# Shaping a nanobody against a phage tail assembly protein

Our target is a phage tail assembly protein from Enterobacteriaceae, possibly just one domain of it.

Target sequence: MESENTIILKKPITAHGEELKELTFREPTGKDIRKNGWPYTMSAGGNIILSGPVIAAYIQDLAGVNPAAVDSMHPTDVNTVGWKIAGFFLVD

The site combines a helical stretch from Asn79 to Leu90, strand residues Met42 and Gly46 to Ile48, and loop residues including Glu27, Trp38, Val91 and the terminal Asp92. Our binder is a nanobody, numbered sequentially along its chain, with three binding loops, CDR1 to CDR3.

Starting design: QVQLVESGGGLVQAGDSLRLSCAASGRTFRLGIMGWFRQALGKEREFVAVIVGRIGSTYYTDSVKGRFTISRDNAKNTVYLQMNSLKPEDTAVYYCARLEFRPGLNLFDPDDYDYWGQGTQVTVSS

Folding the sequences together gives this model.
Amino acid sequence: MESENTIILKKPITAHGEELKELTFREPTGKDIRKNGWPYTMSAGGNIILSGPVIAAYIQDLAGVNPAAVDSMHPTDVNTVGWKIAGFFLVD
Amino acid sequence: QVQLVESGGGLVQAGDSLRLSCAASGRTFRLGIMGWFRQALGKEREFVAVIVGRIGSTYYTDSVKGRFTISRDNAKNTVYLQMNSLKPEDTAVYYCARLEFRPGLNLFDPDDYDYWGQGTQVTVSS
Repeated sequence: MESENTIILKKPITAHGEELKELTFREPTGKDIRKNGWPYTMSAGGNIILSGPVIAAYIQDLAGVNPAAVDSMHPTDVNTVGWKIAGFFLVD
Repeated sequence: QVQLVESGGGLVQAGDSLRLSCAASGRTFRLGIMGWFRQALGKEREFVAVIVGRIGSTYYTDSVKGRFTISRDNAKNTVYLQMNSLKPEDTAVYYCARLEFRPGLNLFDPDDYDYWGQGTQVTVSS
């Protein structure tokens, strides 16, 4: 079953010695929030703004990949994944 | 398609309370991001309150903070706006709206909301 929590990467990455063409994310828990904080902030005008460093931490924890793998991600993939991660908090 | 129906409006005196309800129906089964907006005669529609996500975080326009409370009942697919200490300035048509999550969303901007109810009139006499 392909989970809606799977994101196909524009550019594959290497994690734990293996090439990954996609990342699969478990749902966050209260512990993830305590450790990492919120993956976004809200401007005074109501815009949701992603928090890059927090997104990177969530990618490591939710997809089970090492920091070097996250550092190697294409910026477009980080943005796509970032909104997916924010969605866990902004969508029911 | 999602349909939203507001109810609970009416004519009240300054200082009174009202509770607005917004019943959601249709093929979509989750409330998602739900907001209340209002439009006074001759004015633009303005943001009042929003309830967001699984946690139910809430945000309010400054003029209603401490007086209005947005809440929801997921079992009934209904969002509420409890309006206490009403003032003549609160007189408006109140609209319930739903925002479909997307990258780059703005919670306070009516133009970002995808579904709207028909509105319910709230009139506060002095």

All structures and effects here come from a prediction model and may not reflect real binding. Each variant is built on, and compared with, the best design so far, which we call the parent.

## 1. G32L+I55F+Y59D+L107F

In the binder, CDR1's Gly32 grazes target Asp92, while CDR2's Ile55 and Tyr59 rest on target Trp38 and Met42. CDR3's Leu107 packs against target Ile48 and shares a backbone hydrogen bond with Gly46.

So here's the deal: this variant is predicted to bind far worse. The larger side chains add contacts, but Asp59 nearly leaves target Met42, and salt bridges from binder Arg54 to target Glu27 and binder Arg72 to target Asp92 disappear. Extra bulk may displace those pairs.

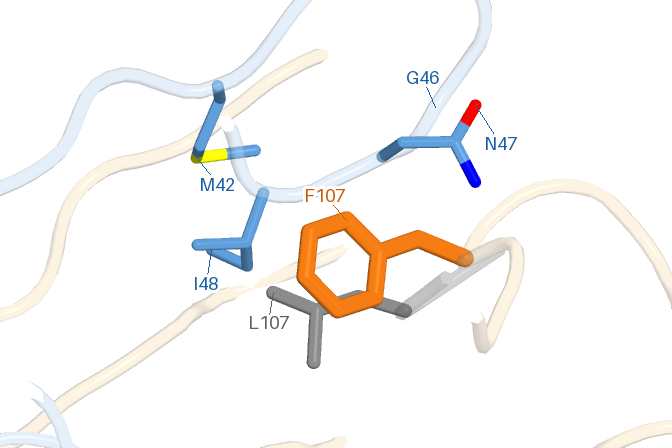
L107F beside target Met42, Gly46, Asn47 and Ile48, with the old side chain gray, the new one orange and target residues blue. Here and below, any dashes link polar atoms that lie close in one sampled model; a bond that most other predictions lack is treated as absent in the text.

## 2. L105I

Binder Leu105, in CDR3, pairs its backbone with target Ile48 and packs against Ile48 and Trp83.

The variant's predicted affinity, set against the parent, comes out even, so we keep the parent. Isoleucine preserves the Ile48 contacts and loses Trp83, while binder Leu107 gains target Met42, perhaps an even trade.

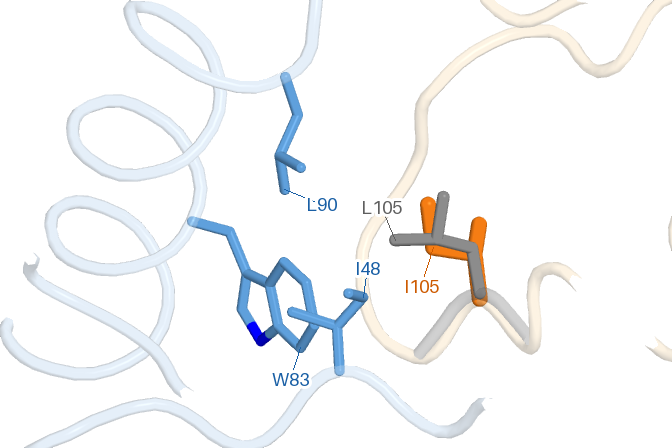
L105I with target Ile48, Trp83 and Leu90.

## 3. G53D+G104S

Both binder glycines sit at the fringe of contact, Gly53 in CDR2 by target Phe89 to Asp92, and Gly104 in CDR3 by target Trp83.

The predicted effect is that binding gets weaker. Neither new side chain finds a firm partner, and binder Leu105 slips off target Trp83. A negative charge may be unwelcome near target Leu90 and Asp92, though either change could be responsible.

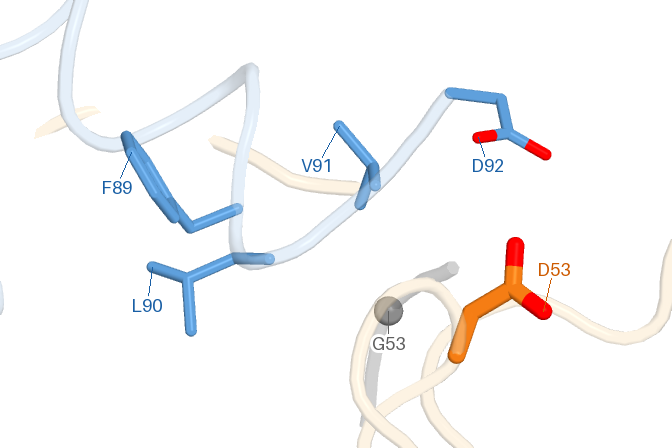
G53D with target Phe89, Leu90, Val91 and Asp92.

## 4. I55V+F101D+P103E+L105I

Binder Ile55 touches target Trp38, and CDR3's Phe101 covers target Trp83, Gly87, Leu90 and Val91. Binder Pro103 and Leu105 both lean on target Trp83, the leucine also on Ile48.

Following these changes, the complex shows essentially unchanged predicted binding. Val55 loses steady contact and Asp101 keeps only target Val91, but Glu103 hydrogen-bonds to target Asn79 and Thr80. New polar bonds may offset the lost packing.

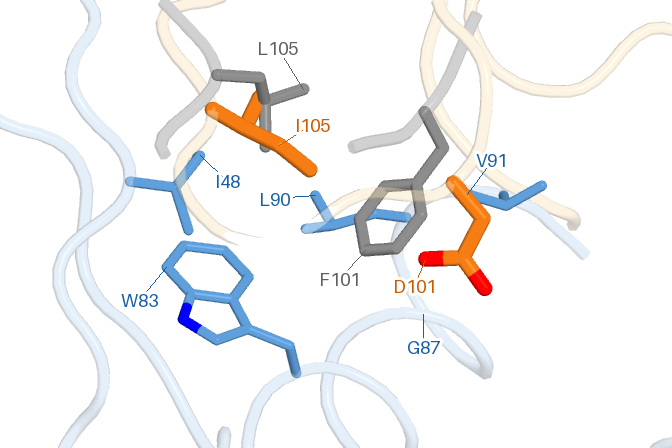
L105I and F101D with target Ile48, Trp83, Gly87, Leu90 and Val91.

## 5. L107H+F108N

Binder Leu107 holds target Gly46 and Ile48, and its CDR3 neighbor Phe108 lies across target Met42, Gly45 and Gly46.

With this pair, we have what is predicted to be a far poorer binder than the parent. The model cannot place it reliably, so we have no contacts to read. Plausibly, two polar side chains cannot replace the greasy cover over these strands.

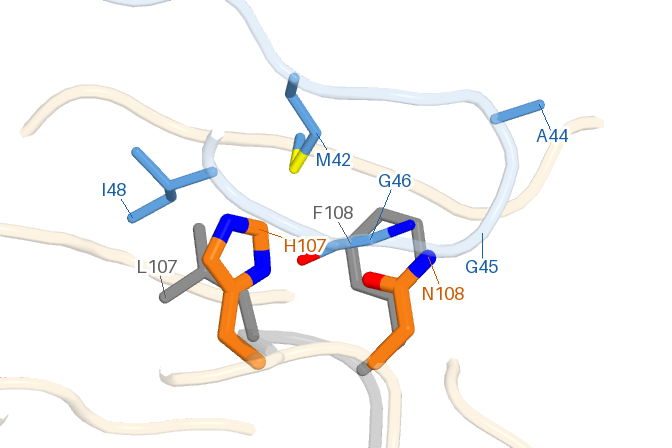
F108N and L107H with target Met42, Gly45, Gly46 and Ile48.

## 6. R30K+R54K+F101Y+P103E

Binder Arg30, in CDR1, and Arg54 both contact target Asp92, and Arg54 forms a salt bridge with target Glu27. Binder Phe101 and Pro103 sit against the target helix at Trp83.

Against the target, these changes make for a better predicted binder, our new parent. The lysines keep the main contacts, including the Glu27 bridge. Tyr101 retains the ring's packing and adds hydrogen bonds to the backbone of target Trp83 and Gly87, while Glu103 bonds to target Asn79. Those additions plausibly help, but we cannot divide the credit.

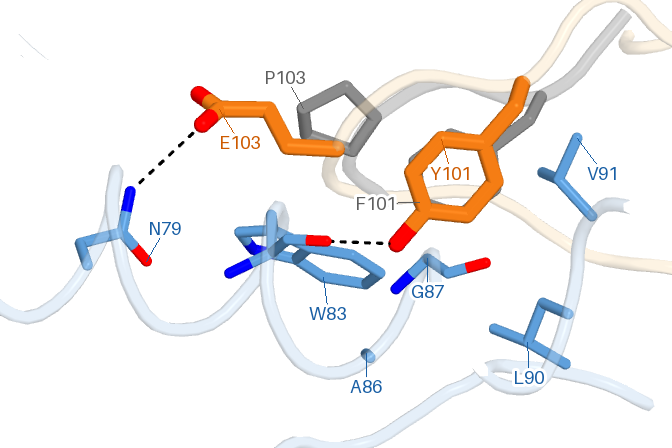
F101Y and P103E with target Asn79, Trp83, Gly87, Leu90 and Val91.

## 7. G53N+N106F

Binder Gly53 now shares a backbone hydrogen bond with target Leu90. CDR3's Asn106 bonds to target Asn47 and the Gly45 backbone, and packs against Gly46 and Asn47.

Here's the deal with this variant: it binds far worse in the prediction. Asn53 loses the backbone bond, and Phe106, with no polar group on its side chain, merely rests on target Asn47. Losing hydrogen bonds in two loops probably explains the drop.

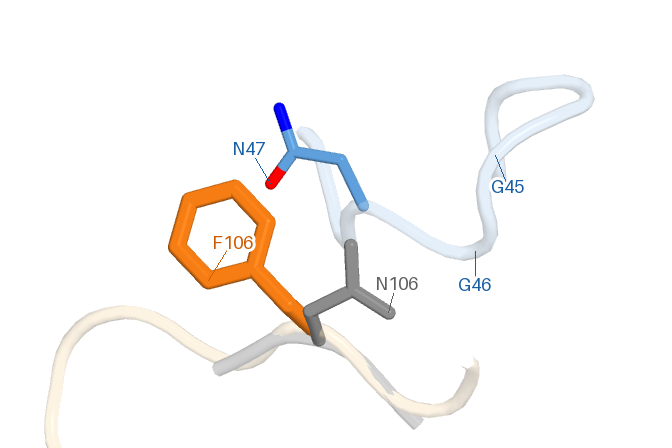
N106F with target Gly45, Gly46 and Asn47.

## 8. Y59Q+Y101N+L105V+F108W

Binder Tyr59 and Phe108 share target Met42, binder Tyr101 grips the helix, and binder Leu105 pairs with target Ile48.

The computed affinity comes out far behind the parent's. Gln59 adds a bond to the target's Ser43 backbone, but Asn101 keeps only target Leu90, Val105 loses its hold on Ile48, and Trp108 trades Met42 for Ala44. CDR3 seems to loosen on helix and strand together.

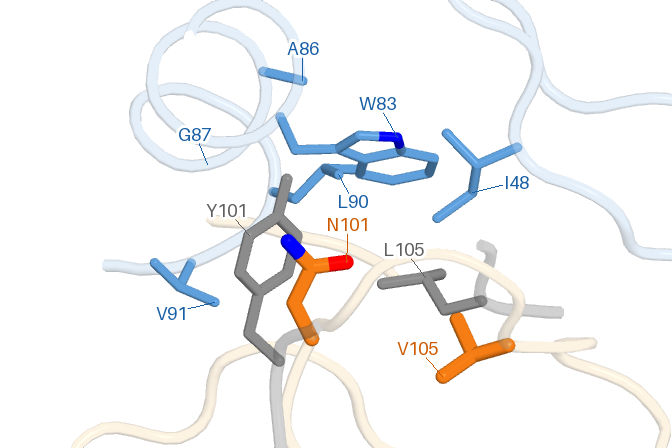
Y101N and L105V with target Ile48, Trp83, Gly87, Leu90 and Val91.

## 9. Y101N+L107F

Binder Tyr101 packs and hydrogen-bonds along the target helix, while binder Leu107 sits at target Gly46 and Ile48.

The expected effect is that binding gets much weaker, and no dependable complex emerges. Removing the ring at one anchor while enlarging another may be too disruptive, though no contacts confirm that.

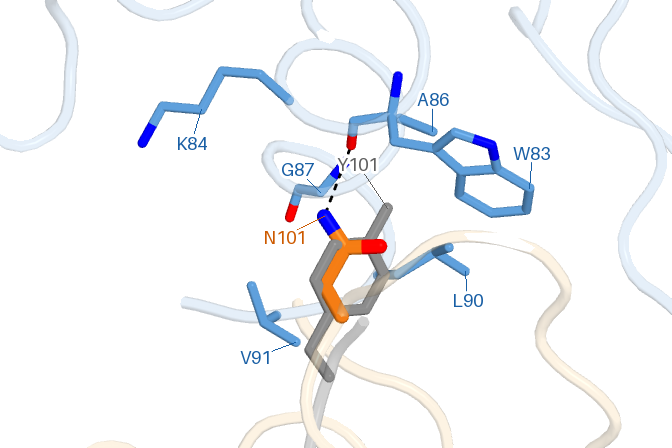
Y101N with target Trp83, Gly87, Leu90 and Val91.

## 10. V52T+G104N

Binder Val52, in CDR2, only brushes target Leu90, and binder Gly104 does the same to target Trp83.

Following this pair, the modelled complex shows improved binding, and both changes carry forward. Thr52 settles against target Leu90, while Asn104 stays peripheral. Binder Ile33 and Ile55 gain target Val91 and Phe89, respectively. A snugger fit at the helix end may be the reason, though neither change is tested alone.

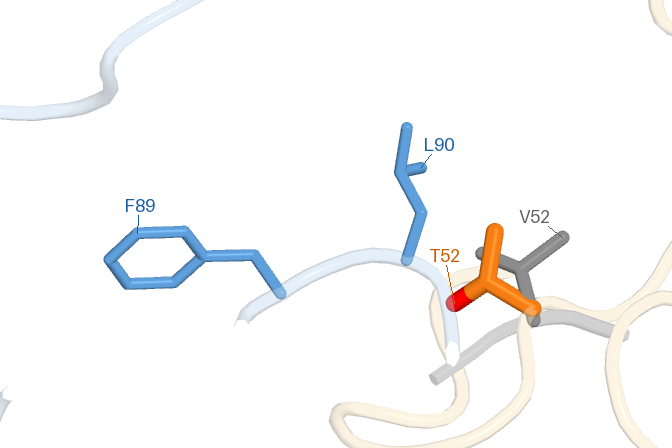
V52T with target Phe89 and Leu90.

## 11. R102K

Binder Arg102, in CDR3, makes only glancing contact with target Trp83.

With lysine here, the binder is predicted to be on par with the parent, which stays. The charge is conserved and the contact remains marginal, presumably leaving little to gain or lose.

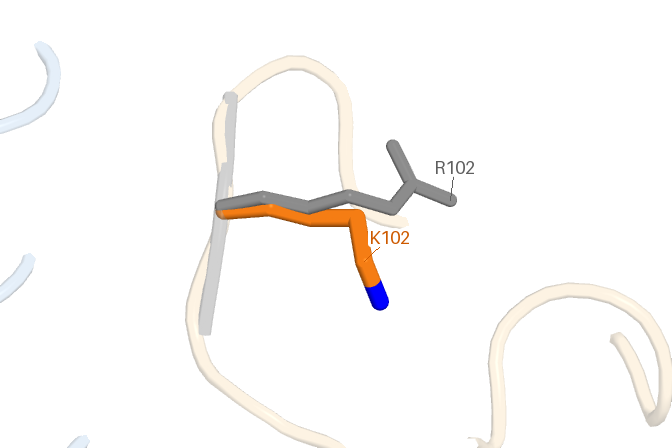
R102K, with no target residue close enough to be drawn.

## 12. Y101H+R102W+N104D+L107M

Binder Tyr101 lies along the target helix, with binder Arg102 and Asn104 just skimming target Trp83. Binder Leu107 now contacts target Met42 as well as Gly46 and Ile48.

Against the target, this set makes for a far worse predicted binder, with no trustworthy placement. We cannot assign blame, but it alters two well-connected positions while making CDR3 more negative.

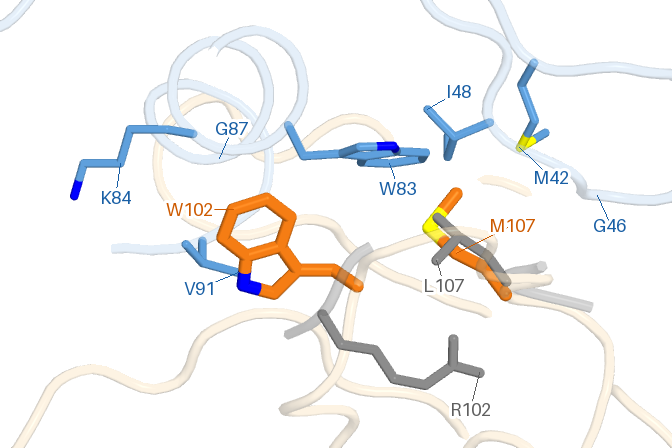
L107M and R102W with target Met42, Gly46, Ile48, Trp83 and Val91.

## 13. E103Q

Binder Glu103 hydrogen-bonds to target Asn79 and leans on target Trp83.

So here's the deal with E103Q: it is expected to bind about the same, and we keep glutamate. Glutamine reproduces both contacts, suggesting that reach and hydrogen bonding matter here more than charge.

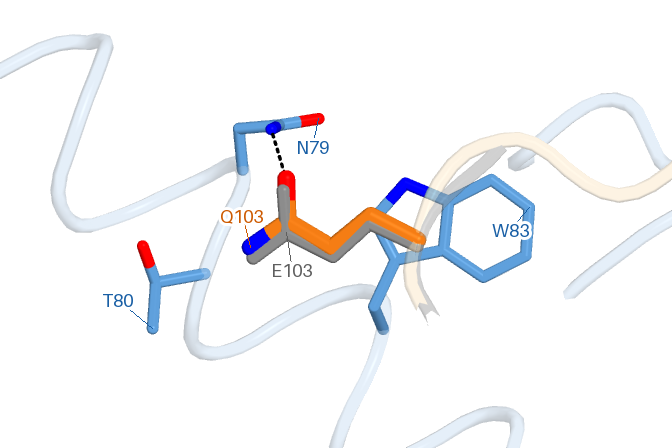
E103Q with target Asn79, Thr80 and Trp83.

## 14. G32N+N106H

Binder Gly32 has no lasting target contact, whereas binder Asn106 engages target Gly45, Gly46 and Asn47.

The predicted affinity, set against the parent, comes out behind. Asn32 gains target Val91 and Asp92. His106 keeps target Asn47 but loses both glycines, so the compact amide may fit this turn better. Crowding at binder position 32 could also contribute.

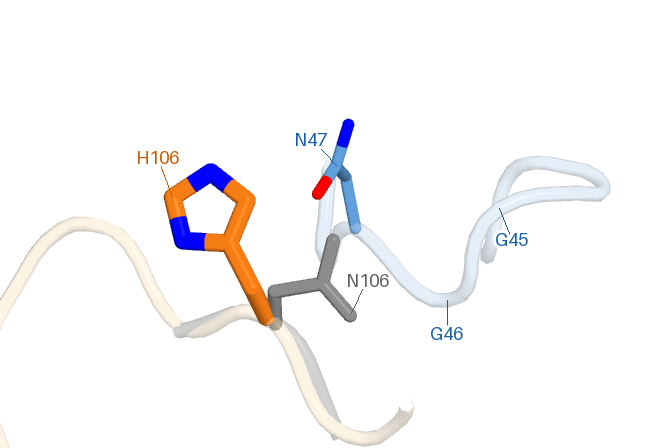
N106H with target Gly45, Gly46 and Asn47.

## 15. G32N+G53Q+K54Y+L107F

Binder Gly32 is free, binder Gly53 bonds to target Leu90, and binder Lys54 pairs with target Glu27. Binder Leu107 lies against target Met42 and Ile48.

The predicted effect is that binding gets much weaker. All four larger residues gain contacts around the target's C-terminal end, yet the Glu27 salt bridge vanishes and binder Leu105 stops packing on target Ile48 and Trp83. The added bulk apparently comes at the expense of more useful contacts.

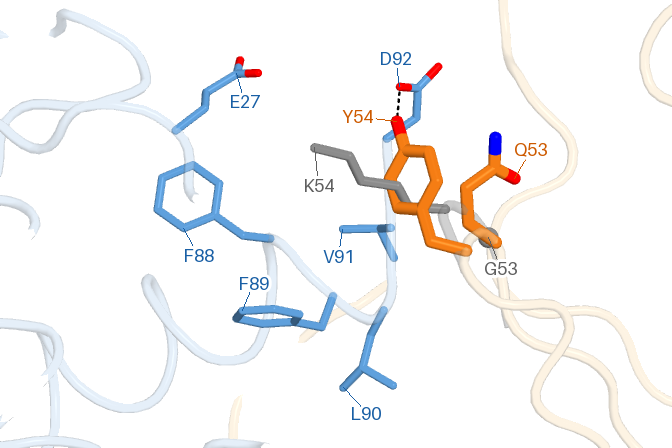
K54Y and G53Q with target Glu27, Phe89, Leu90, Val91 and Asp92.

## 16. T52S+G53N+Y59N+L107F

Binder Thr52 and Gly53 both engage target Leu90, while binder Tyr59 and Leu107 both touch target Met42.

Following these changes, the complex shows impaired predicted binding. Ser52 hardly reaches target Leu90, Asn53 switches to Asp92, and Asn59 keeps Met42. Phe107 extends to target Leu90, and again the Glu27 bridge and binder Leu105's packing on target Ile48 are lost. The ring may crowd its neighbor, though it never appears alone.

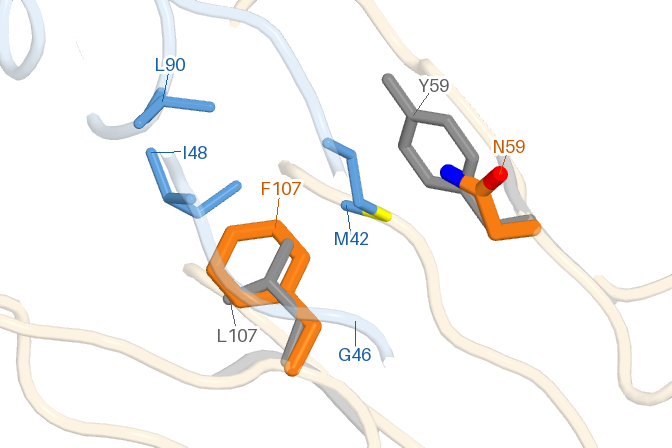
L107F and Y59N with target Met42, Gly46, Ile48 and Leu90.

## 17. Y101T

Binder Tyr101 covers target Trp83, Gly87, Leu90 and Val91, bonding to the backbone of the first two.

With threonine here, the variant is expected to be a poorer binder than the parent. Thr101 makes no steady contact, and binder Glu103 loses target Asn79. New bonds elsewhere do not compensate. This isolated change supports the tyrosine's value: threonine has a hydroxyl but probably lacks the reach and packing surface.

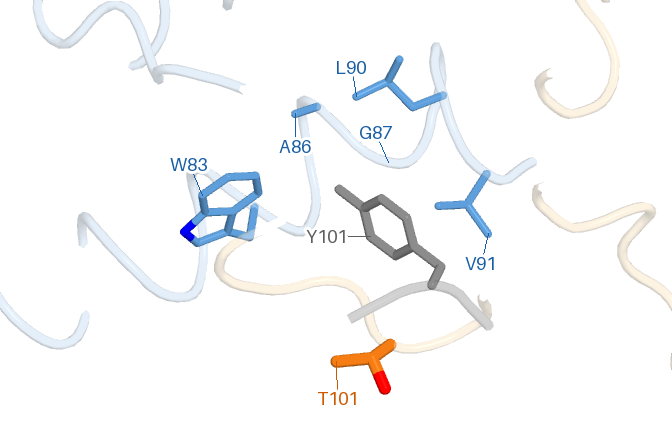
Y101T with target Trp83, Gly87, Leu90 and Val91.

## 18. K30F

Binder Lys30 rests against target Asp92.

Against the target, K30F makes for an essentially unchanged binder in the model, so lysine stays. The ring moves to target Val91 while binder Lys54 picks up Val91 and Asp92, suggesting that position 30 need not be charged.

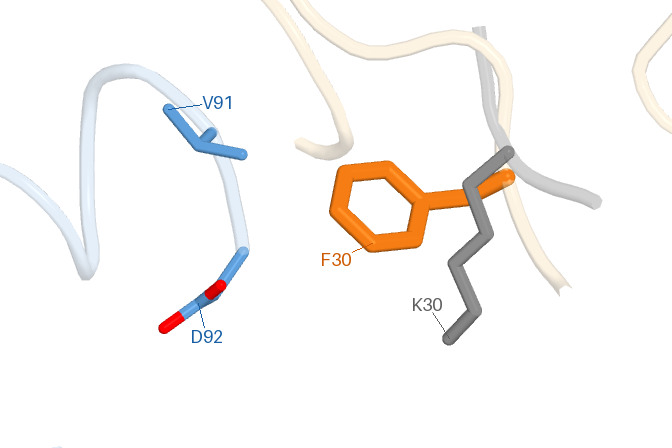
K30F with target Val91 and Asp92.

## 19. L105I

Binder Leu105 pairs its backbone with target Ile48 and packs against Ile48 and Trp83.

Here's the deal this time: the variant is predicted to bind better, and it becomes the parent. Isoleucine keeps the same contacts, so they don't explain the gain. Its branching near the backbone may suit strand pairing, but the same change was neutral in variant 2, so any benefit seems to depend on its surroundings.

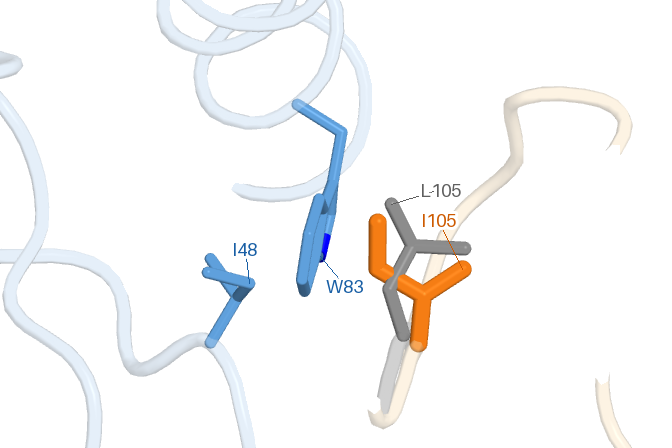
L105I with target Ile48 and Trp83.

## What this target wants

The best design overall carries R30K+V52T+R54K+F101Y+P103E+G104N+L105I and is predicted to bind far better than the start, with a confidently modelled interface.

Final design: QVQLVESGGGLVQAGDSLRLSCAASGRTFKLGIMGWFRQALGKEREFVAVITGKIGSTYYTDSVKGRFTISRDNAKNTVYLQMNSLKPEDTAVYYCARLEYRENINLFDPDDYDYWGQGTQVTVSS

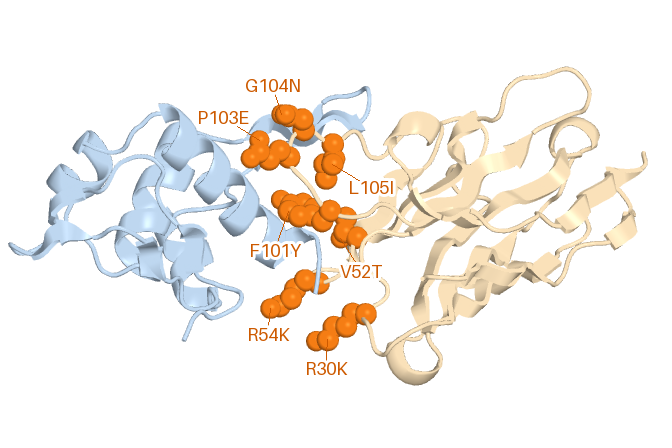
The final complex, with the target pale blue, the binder pale orange and side chains that differ from the start as orange spheres.

The predictions favor a CDR3 that spans helix and strand. On the helix, that means tyrosine at binder position 101 against target Trp83 to Val91, and glutamate or glutamine at 103 to reach target Asn79. Along the strand, they favor binder Ile105 paired with target Ile48, Asn106 bonding to target Gly45 and Asn47, and hydrophobic Leu107 and Phe108 over target Met42, which binder Tyr59 also touches.

In CDR2, they favor Thr52 and Gly53 against target Leu90 and a positive residue at 54 for target Glu27, while the binder's framework Arg72 pairs with target Asp92. Binder positions 30 and 102 tolerate the single changes tried.

The predictions argue against shrinking binder Tyr101. They also disfavor enlarging binder Gly32 or Gly53 and replacing Tyr59, Asn106, Leu107 or Phe108, though that evidence comes only from combined changes. Above all, they disfavor adding bulk at the cost of existing salt bridges, backbone pairing and close packing.